The binder, an antibody Fv, covers a largely polar surface of a MoaD/ThiS family protein from a Thermoprotei archaeon: a short helix, the loops around it and part of the neighbouring sheet. All structures and binding changes here came from computational predictions of the interface, and none was measured.

Target: MKVNVYFYGVLKKFAGYSHIEVEVEENTSIKKLVRAVIKKINKADFAERFYDRNRDFVKPDIVVLINDKDINLLEGEKTIIKEGNKIVFIPSIHGG

Starting design: VH: QVQLQQSGPGLVKPSGTLSLTCAVSGASSDVYYIISWVRQSPGRGLEWIGGIDQKGQTGYSPSLKSRVTMSVDQPKNQFSLHLTSVTAADTAVYYCAREDGLLEYWGQGTLVTVSS VL: DIQLTQSPSSLSVSVGDRVTITCRASQAISRNLAWYQQKPGKAPKLLLYAADKLQSGVPSRFSGSGSGTDFTLTISSLQPEDFATYYCQHTDGRKFFGGGTKVEIK

Predicted structure:
């Protein structure tokens, strides 16, 4: 199945794209999609900014949306994605 | 600094609706965050009720989903919790907490007693 | 759903003691675990996140370890202000809390 992945802020710069299409197996979790994104971008500086080895997931300051809904309002990193889902990665904006 | 100020009645009749408000101040209006509601009672410890973001997107605990709703008044940064059909088992201290990946900022807590 | 089992449920300890609290998850949660301190009449306070990362302003006598299912909070030398109840929490998606560990004066 194919899903649309969007990068915001500094992640656009490191990825070299604002948007990519990623092909994954059906019933793939957002956690597995993160690994597939790292492989598809295939840039060490992107992976260093994007991925946290200790969590085996995105850096803590990165918000993850599936169809505009934060995964923390869903099943977290275990949330199952579906064909045509819009996946968004946003570095956290620091407020006052 | 970020502050969460809770308000709402501390006494609710059985079968009634518990209604609480959490006002968020001291944060930029363009910062994304989730307000989570958590309650604490002697028999249950800390229990997550659900969360809501500034856009009104919600996620609820499965055990409470049929009785809980949350809403946001975006201009005021005010977040509301409603729990319907309450019983004595819903007597607890209710907290709102700001989630930015973690529950860092907590309101002062509101004791809500369900009693006739 | 994920269940978190803390042990022990309470400890009687003295100032200066090394305190160890454990939290066991019913299934693997990677490092998606936080620790909170709560004093009577107060809201919980975040101590650690991602299993072993100290929250800003938390003294270095607090440390965490673990990954997967077994996690530990350690206080290397207990101070008078550390008498409190400690909770672990699964931080990914729905928020599940452990039952708490009360650390009290011996």
């Amino acid at each position: 199945m194919k899903v649309n992945v969007y990068f915001y802020g500094v992640l656009k710069k490191f990825a070299g794209y604002s948007h990519i299409e990623v092909e994954v197996e059906e019933n793939t979790s957002i956690k597995k999609l993160v690994r597939a994104v790292i492989k598809k971008i295939n840039k060490a500086d992107f992976a260093e900014r994007f991925y946290d080895r200790n969590r085996d997931f995105v850096k803590p300051d990165i918000v993850v949306l599936i169809n505009d809904k934060d995964i923390n309002l869903l099943e977290g990193e275990k949330t199952i994605i579906k064909e045509g889902n819009k996946i968004v990665f946003i570095p956290s904006i620091h407020g006052g | 600094q970020v502050q969460l100020q809770q308000s709402g009645p501390g006494l609710v009749k059985p079968s009634g609706t518990l209604s609480l408000t959490c006002a968020v101040s001291g944060a930029s209006s363009d910062v994304y965050y989730i307000i989570s509601w958590v309650r604490q009672s002697p028999g249950r410890g800390l229990e997550w009720i659900g969360g809501i973001d500034q856009k009104g997107q919600t996620g609820y605990s499965p055990s409470l989903k049929s009785r809980v709703t949350m809403s946001v008044d975006q201009p005021k940064n005010q977040f509301s919790l409603h729990l319907t059909s309450v019983t004595a088992a819903d007597t607890a201290v209710y907290y709102c907490a700001r989630e930015d990946g973690l529950l860092e900022y907590w309101g002062q807590g509101t004791l809500v007693t369900v009693s006739s | 759903d994920i269940q978190l089992t803390q042990s022990p449920s309470s400890l009687s300890v003295s100032v200066g003691d090394r305190v160890t609290i454990t939290c066991r998850a019913s299934q693997a949660i990677s490092r998606n675990l936080a620790w909170y301190q709560q004093k009577p009449g107060k809201a919980p306070k975040l101590l650690l996140y991602a299993a072993d990362k100290l929250q800003s302003g938390v003294p270095s006598r607090f440390s965490g370890s673990g990954s997967g299912t077994d996690f530990t909070l350690t206080i290397s030398s207990l101070q008078p202000e550390d008498f409190a109840t400690y909770y672990c929490q699964h931080t990914d998606g729905r928020k599940f809390f452990g039952g708490g560990t009360k650390v009290e004066i011996k």

Binder residues are marked HC (heavy chain) or LC (light chain) and numbered sequentially along each chain, while unmarked residues belong to the target. At the start, the heavy chain lay against V63, K69, D70, L73 and G95, and the light chain met N54, R55, N72 and E75 through K78. Each candidate was built from the best design so far, the parent.

## Candidate 1

HC V31A, HC K55I and LC D92E were made together. HC V31 had rested against G95, and HC K55 had no stable contact. LC D92 had lain along G76 and E77, hydrogen bonding to the E77 backbone despite their like charges.

Affinity probably sank far below the parent's, and no reliable pose emerged. The longer glutamate may have spoiled that backbone bond, but the other changes could also have been responsible.

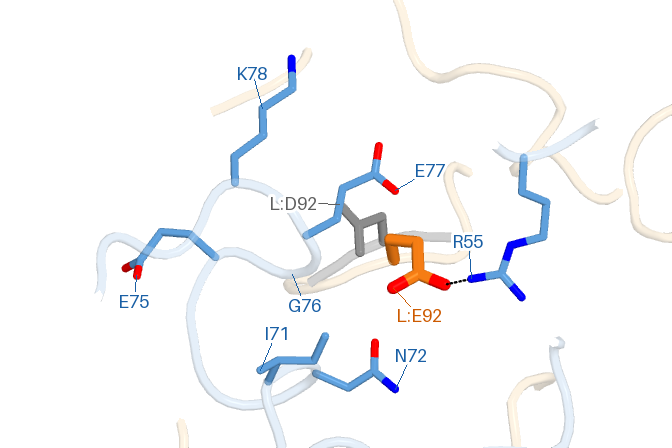
LC D92E near target G76 and E77, with the old side chain gray, the new one orange and target residues blue. Dashes in these pictures mark polar contacts in a single prediction; the text goes by what most predictions agree on, which may be fewer bonds.

## Candidate 2

This one combined HC D30L, HC V31Y and HC D53L. The old residues had, respectively, grazed I93, contacted G95 and brushed L73.

It was likely a much poorer binder than the parent and could not be placed with confidence. Swapping two aspartates for leucines while enlarging the valine may have disturbed the loops.

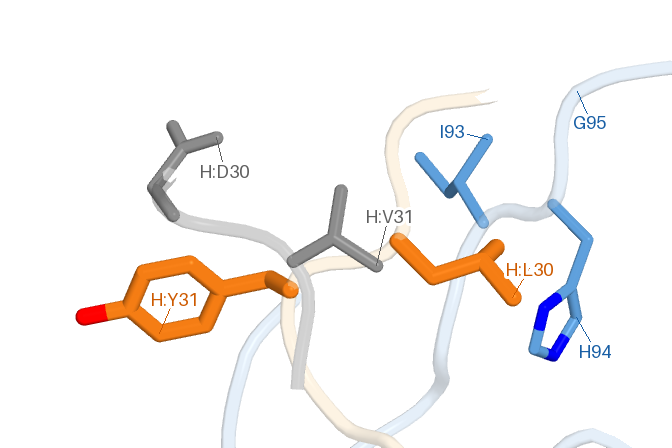
HC V31Y and HC D30L beside target I93, H94 and G95.

## Candidate 3

The changes were HC I34T and LC N32G. The isoleucine had sat against D70 and L73, and the asparagine had hydrogen bonded to E77.

Predicted binding dropped, with no dependable pose. Threonine offers L73 less nonpolar surface and glycine has no side chain to reach E77, so either could have contributed.

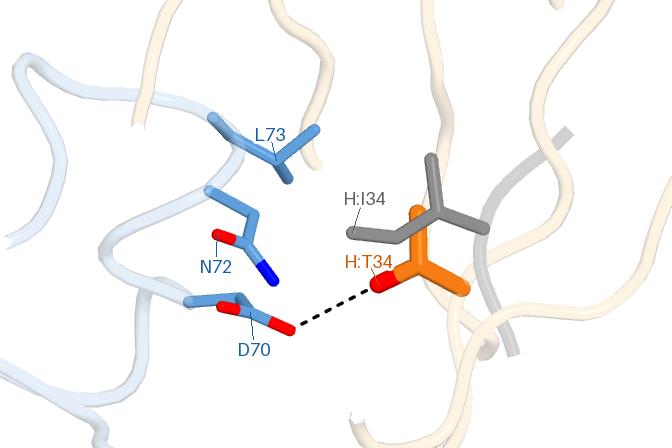
HC I34T with target D70, N72 and L73.

## Candidate 4

LC T91I was tested alone, replacing a CDR-L3 threonine that had only skimmed N72.

Against the parent, it ranked far lower for predicted binding, and its placement was uncertain. So faint a contact does not explain the loss. The threonine may have supported the loop's shape in a way the larger, nonpolar isoleucine could not.

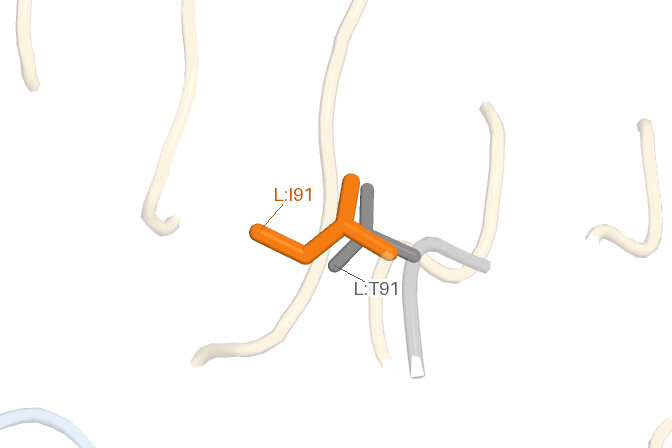
LC T91I, with the variant laid onto the parent's pose and no target residue close enough to draw.

## Candidate 5

HC Q57M replaced a CDR-H2 glutamine that had leaned on K69.

The binding outlook was likely neutral, and the change was not kept. Methionine leaned on K69 too, suggesting that a long, flexible side chain mattered more here than an amide.

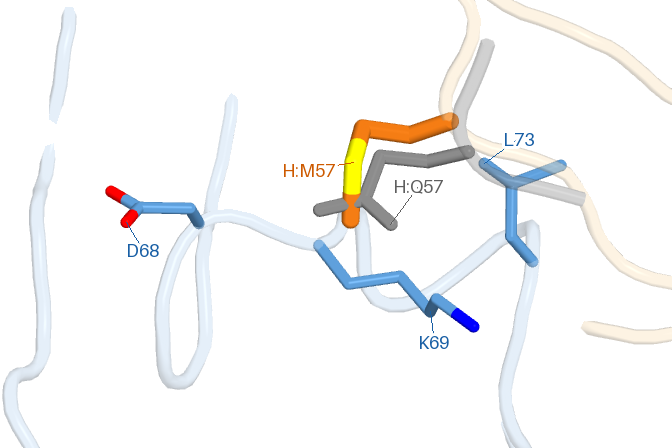
HC Q57M near target D68, K69 and L73.

## Candidate 6

HC Y32G came with LC N32H and LC G93N. The tyrosine had contacted V63 and D70 and hydrogen bonded to the latter. LC N32 had bonded to E77, and the LC G93 backbone to N72.

Affinity probably fell well below the parent's, and no convincing complex formed in the model. Losing the aromatic ring, altering the E77 partner and crowding N72 were all plausible causes.

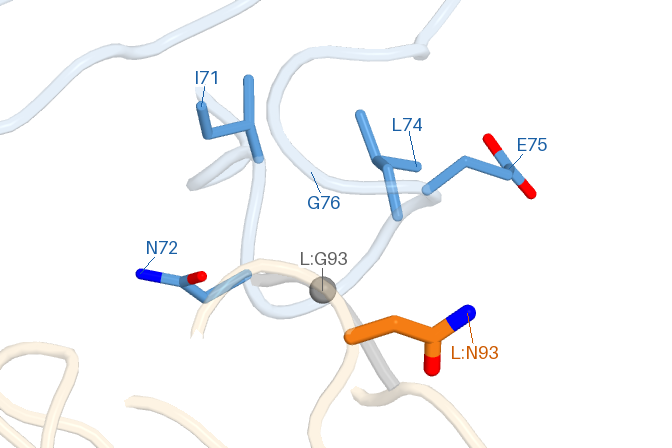
LC G93N near target I71, N72 and E75, with the variant laid onto the parent's pose.

## Candidate 7

HC G101R replaced a CDR-H3 glycine that had made no consistent contact with the target.

This was likely a better binder, and it became the parent. The arginine reached P60, hydrogen bonded to the I62 backbone and formed a salt bridge with D70. It apparently filled unused space, with its positive tip suiting both a backbone carbonyl and an acidic side chain.

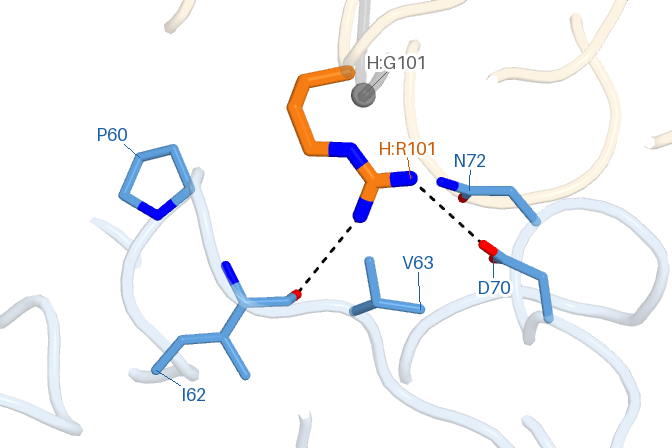
HC G101R among target P60, I62, V63 and D70.

## Candidate 8

HC D30A was paired with HC G59E. The aspartate had been just within reach of I93, and the glycine of L73.

Binding held steady, per the model, so the parent stayed. HC A30 grazed H94, while HC E59 settled against L73 but brought its charge near E75. Elsewhere, HC Y32 reached L65, HC R101 reached D61 and LC N32 bonded to R55. Repulsion from E75 may have offset the added contact.

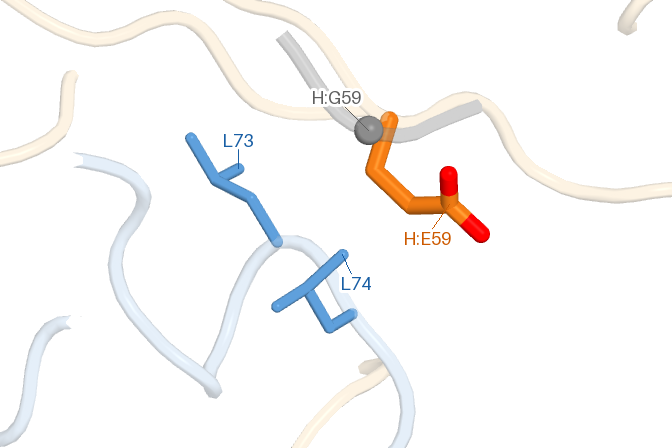
HC G59E beside target L73 and L74.

## Candidate 9

The changes were HC R101Y and LC S30D. The arginine had engaged P60, the I62 backbone and D70, while the serine had lightly touched N54 and R55.

The pair ranked about equally with the parent for predicted binding and was not retained. Tyrosine lay against R55 and P60 without the arginine's polar bonds. LC D30 formed a salt bridge with the target's K31, though it also sat near E77. The ring's packing or the new bridge may have compensated for what was lost.

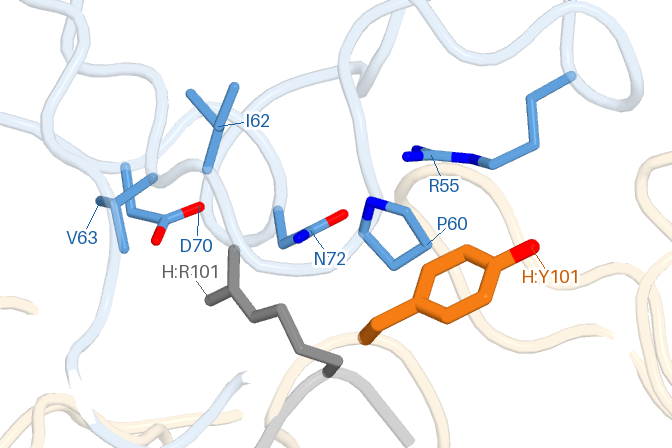
HC R101Y with target R55, P60, I62 and D70.

## Candidate 10

HC G59R, LC D92S and LC R94H went in together. HC G59 had brushed L73, and LC D92 had held G76 and E77, including the backbone bond. In this parent, LC R94 had only skimmed N72 and L74.

The binding outlook was likely strongly negative. HC R59 contacted L73 and L74, bonded to the L74 backbone and formed a salt bridge with E75. However, LC S92 kept only faint contacts, LC H94 had no stable ones, and the LC G93 backbone bond to N72 disappeared. Loosening CDR-L3 seemingly outweighed the heavy chain's additions.

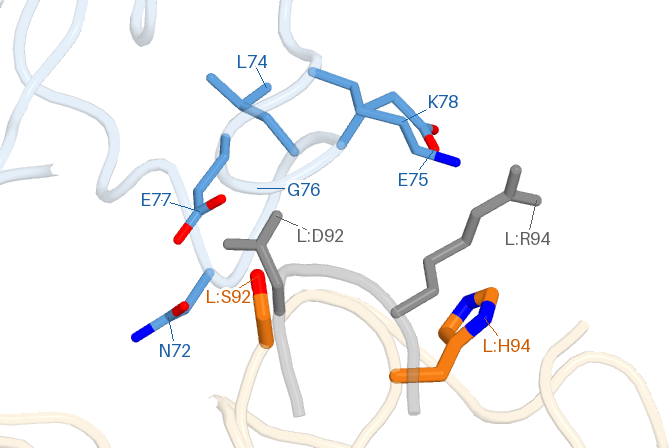
LC D92S and LC R94H near target N72, L74, G76 and E77.

## Candidate 11

HC R101I was combined with LC R31T. The heavy-chain arginine had engaged P60, I62 and D70, and the light-chain one had rested against N54.

Affinity probably slipped below the parent's. Isoleucine contacted P60, D61 and S92 but could not make the polar bonds, a plausible reason for the drop. LC T31 merely grazed N54 and R55. New contacts from LC N32 to R55 and LC Y49 to P60 were apparently not enough.

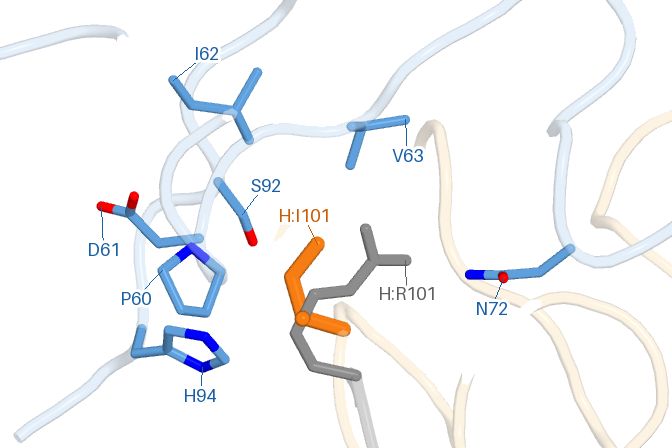
HC R101I near target P60, D61, I62 and S92.

## Candidate 12

This one carried HC I34L and LC R31Q. The isoleucine had sat against D70 and L73, and the arginine against N54.

It was likely a better binder than the parent, and both changes were carried forward. Leucine kept the same partners, and glutamine lightly touched N54 and R55. HC R101 added D61, LC N32 bonded to R55 and LC Y49 met P60. Similar additions had appeared before without a predicted gain, so they did not explain this one. Leucine may have fitted more comfortably, or removing a positive charge near R55 may have helped.

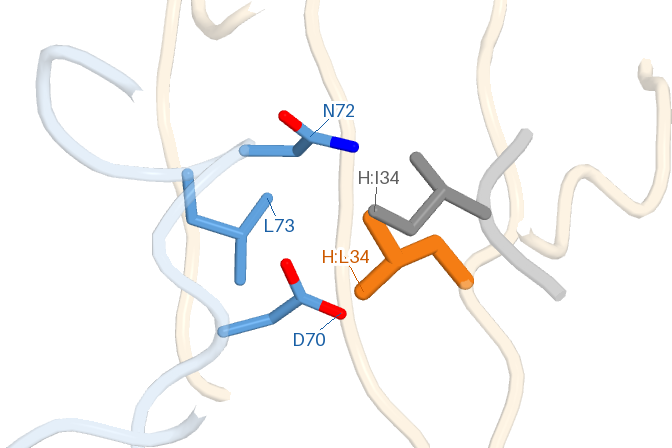
HC I34L with target D70, N72 and L73.

## Candidate 13

The changes were HC K55R and HC R101F. The lysine had brushed D68, while the arginine had stretched along P60 through V63 and bonded to the I62 backbone.

Modelled binding dropped sharply. HC R55 contacted D68 and bonded to its backbone, but HC Q57 lost its own bond there, and LC K53 lost a salt bridge with D52. Phenylalanine kept only P60. HC V31 reached H94 and LC Q27 bonded to K78. The reduced reach at HC 101 was a plausible cause, although the earlier tyrosine result cautioned against blaming a ring alone.

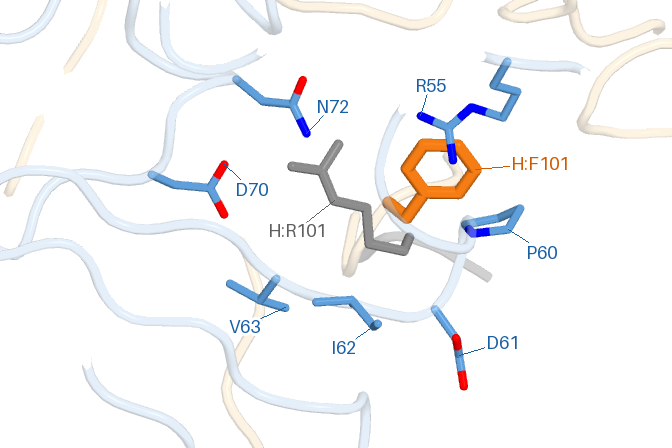
HC R101F near target R55, P60, D61, I62 and V63.

## Candidate 14

HC L34I and HC R101G restored two starting residues. The leucine had contacted D70 and L73, and the arginine had covered P60 through V63.

The candidate ranked far below the parent for predicted binding. Isoleucine kept both partners, whereas glycine hardly reached P60. Together with candidate 7, this pointed to the missing arginine as the main cost.

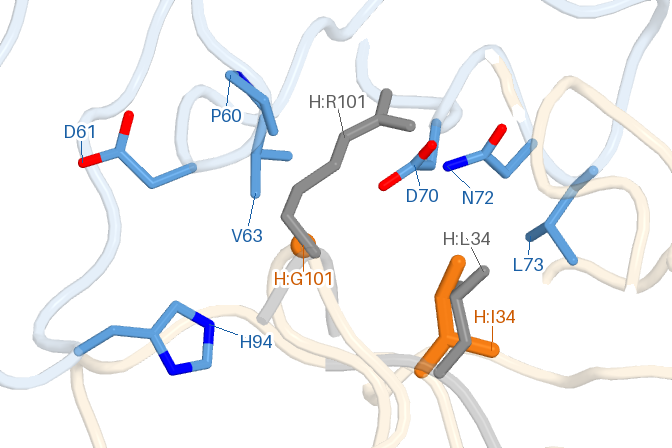
HC R101G and HC L34I with target P60, D61, V63, D70 and L73.

## Candidate 15

HC L34G and HC R101E changed the same two positions, which had contacted D70 and L73 and the P60 to V63 stretch, respectively.

The binding outlook was likely very unfavorable, and no trustworthy pose was found. Glycine would leave a gap beside L73, and glutamate would put a negative charge near D61 and D70. Either might have been enough.

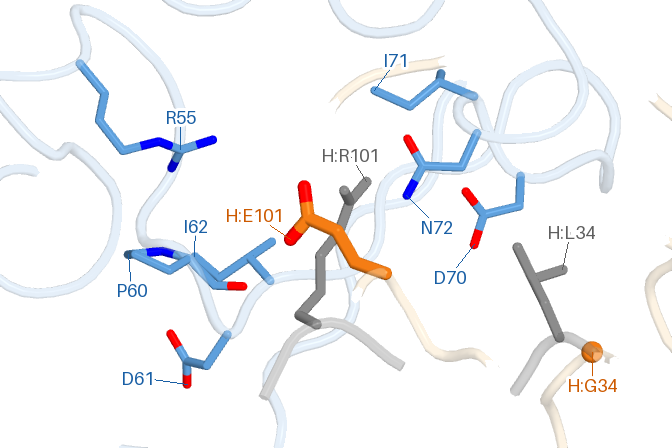
HC R101E and HC L34G near target D61, I62 and D70, with the variant laid onto the parent's pose.

## Candidate 16

HC D30N, HC G59L and HC E99M were introduced together. Only the glycine had touched the target, and only faintly, at L73.

Affinity probably rose above the parent's, and all three were kept. HC L59 nestled against L73, while HC N30 and HC M99 made no lasting contact. HC D100 gained a hydrogen bond to N72, although HC T58 lost its backbone bond to K69 and HC R101 let go of P60. Leucine may have covered L73 without glutamate's charge penalty, but removing two acids from a binder facing an acidic surface could also have helped.

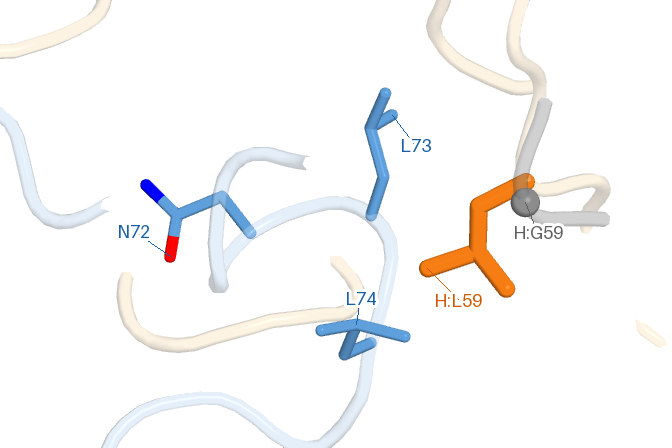
HC G59L beside target N72, L73 and L74.

## Candidate 17

This one combined HC V31H, HC L34D and HC R101L. The valine no longer had a stable contact, and the leucine had sat against D70 and L73. The arginine had covered D61 through V63, bonding to the I62 backbone and D70.

It was likely a far poorer binder than the parent, with no well-defined pose. Placing an aspartate beside D70 while removing that residue's salt-bridge partner was a plausible cause, though no change was isolated.

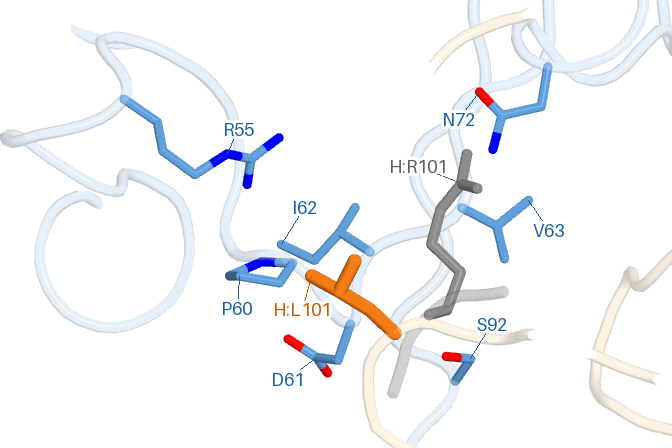
HC R101L near target D61, I62 and V63, with the variant laid onto the parent's pose.

## The resulting design

Candidate 16 was the best overall, with a confidently modelled interface and predicted binding far above the start's. It carried HC D30N, HC I34L, HC G59L, HC E99M, HC G101R and LC R31Q.

Final design: VH: QVQLQQSGPGLVKPSGTLSLTCAVSGASSNVYYLISWVRQSPGRGLEWIGGIDQKGQTLYSPSLKSRVTMSVDQPKNQFSLHLTSVTAADTAVYYCARMDRLLEYWGQGTLVTVSS VL: DIQLTQSPSSLSVSVGDRVTITCRASQAISQNLAWYQQKPGKAPKLLLYAADKLQSGVPSRFSGSGSGTDFTLTISSLQPEDFATYYCQHTDGRKFFGGGTKVEIK

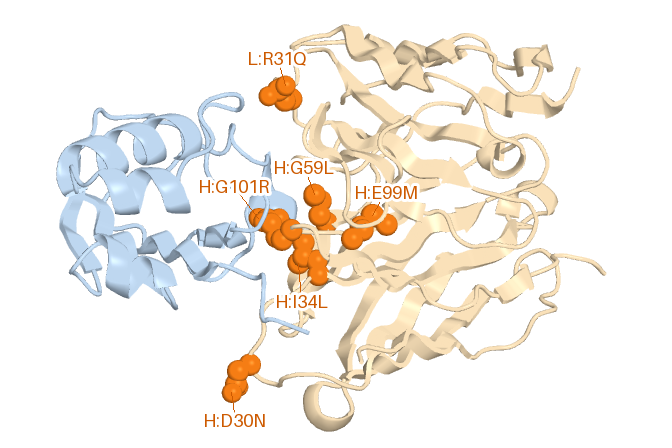
The whole final complex, with the target pale blue, the binder pale orange and the side chains that differ from the start as orange spheres.

## What this target wants

The predictions favored a long, positive side chain at HC 101 that could lie along D61 to V63 and bond to the I62 backbone and D70. Arginine there was the only gain shown by a single change, and tyrosine matched it only in a candidate that also carried LC S30D. Around L73 they favored nonpolar packing, with leucines at HC 34 and HC 59, although both arrived with other changes. HC 57 accepted glutamine or methionine against K69, and HC Y32 supplied aromatic packing, finally against L65.

The polar contacts were also worth preserving in the models: HC D100 and the LC G93 backbone to N72, LC D92 to the E77 backbone, LC R94 to E75, LC N32 to R55 and E77, and LC K53 to D52. A neutral glutamine at LC 31 sufficed beside N54.

The predictions disfavored isoleucine at LC 91 and, with less certainty because the changes came in groups, other alterations to LC 92 through 94, small or polar residues at HC 34, and acids facing D70. New contacts did not pay off when established ones were lost along the way.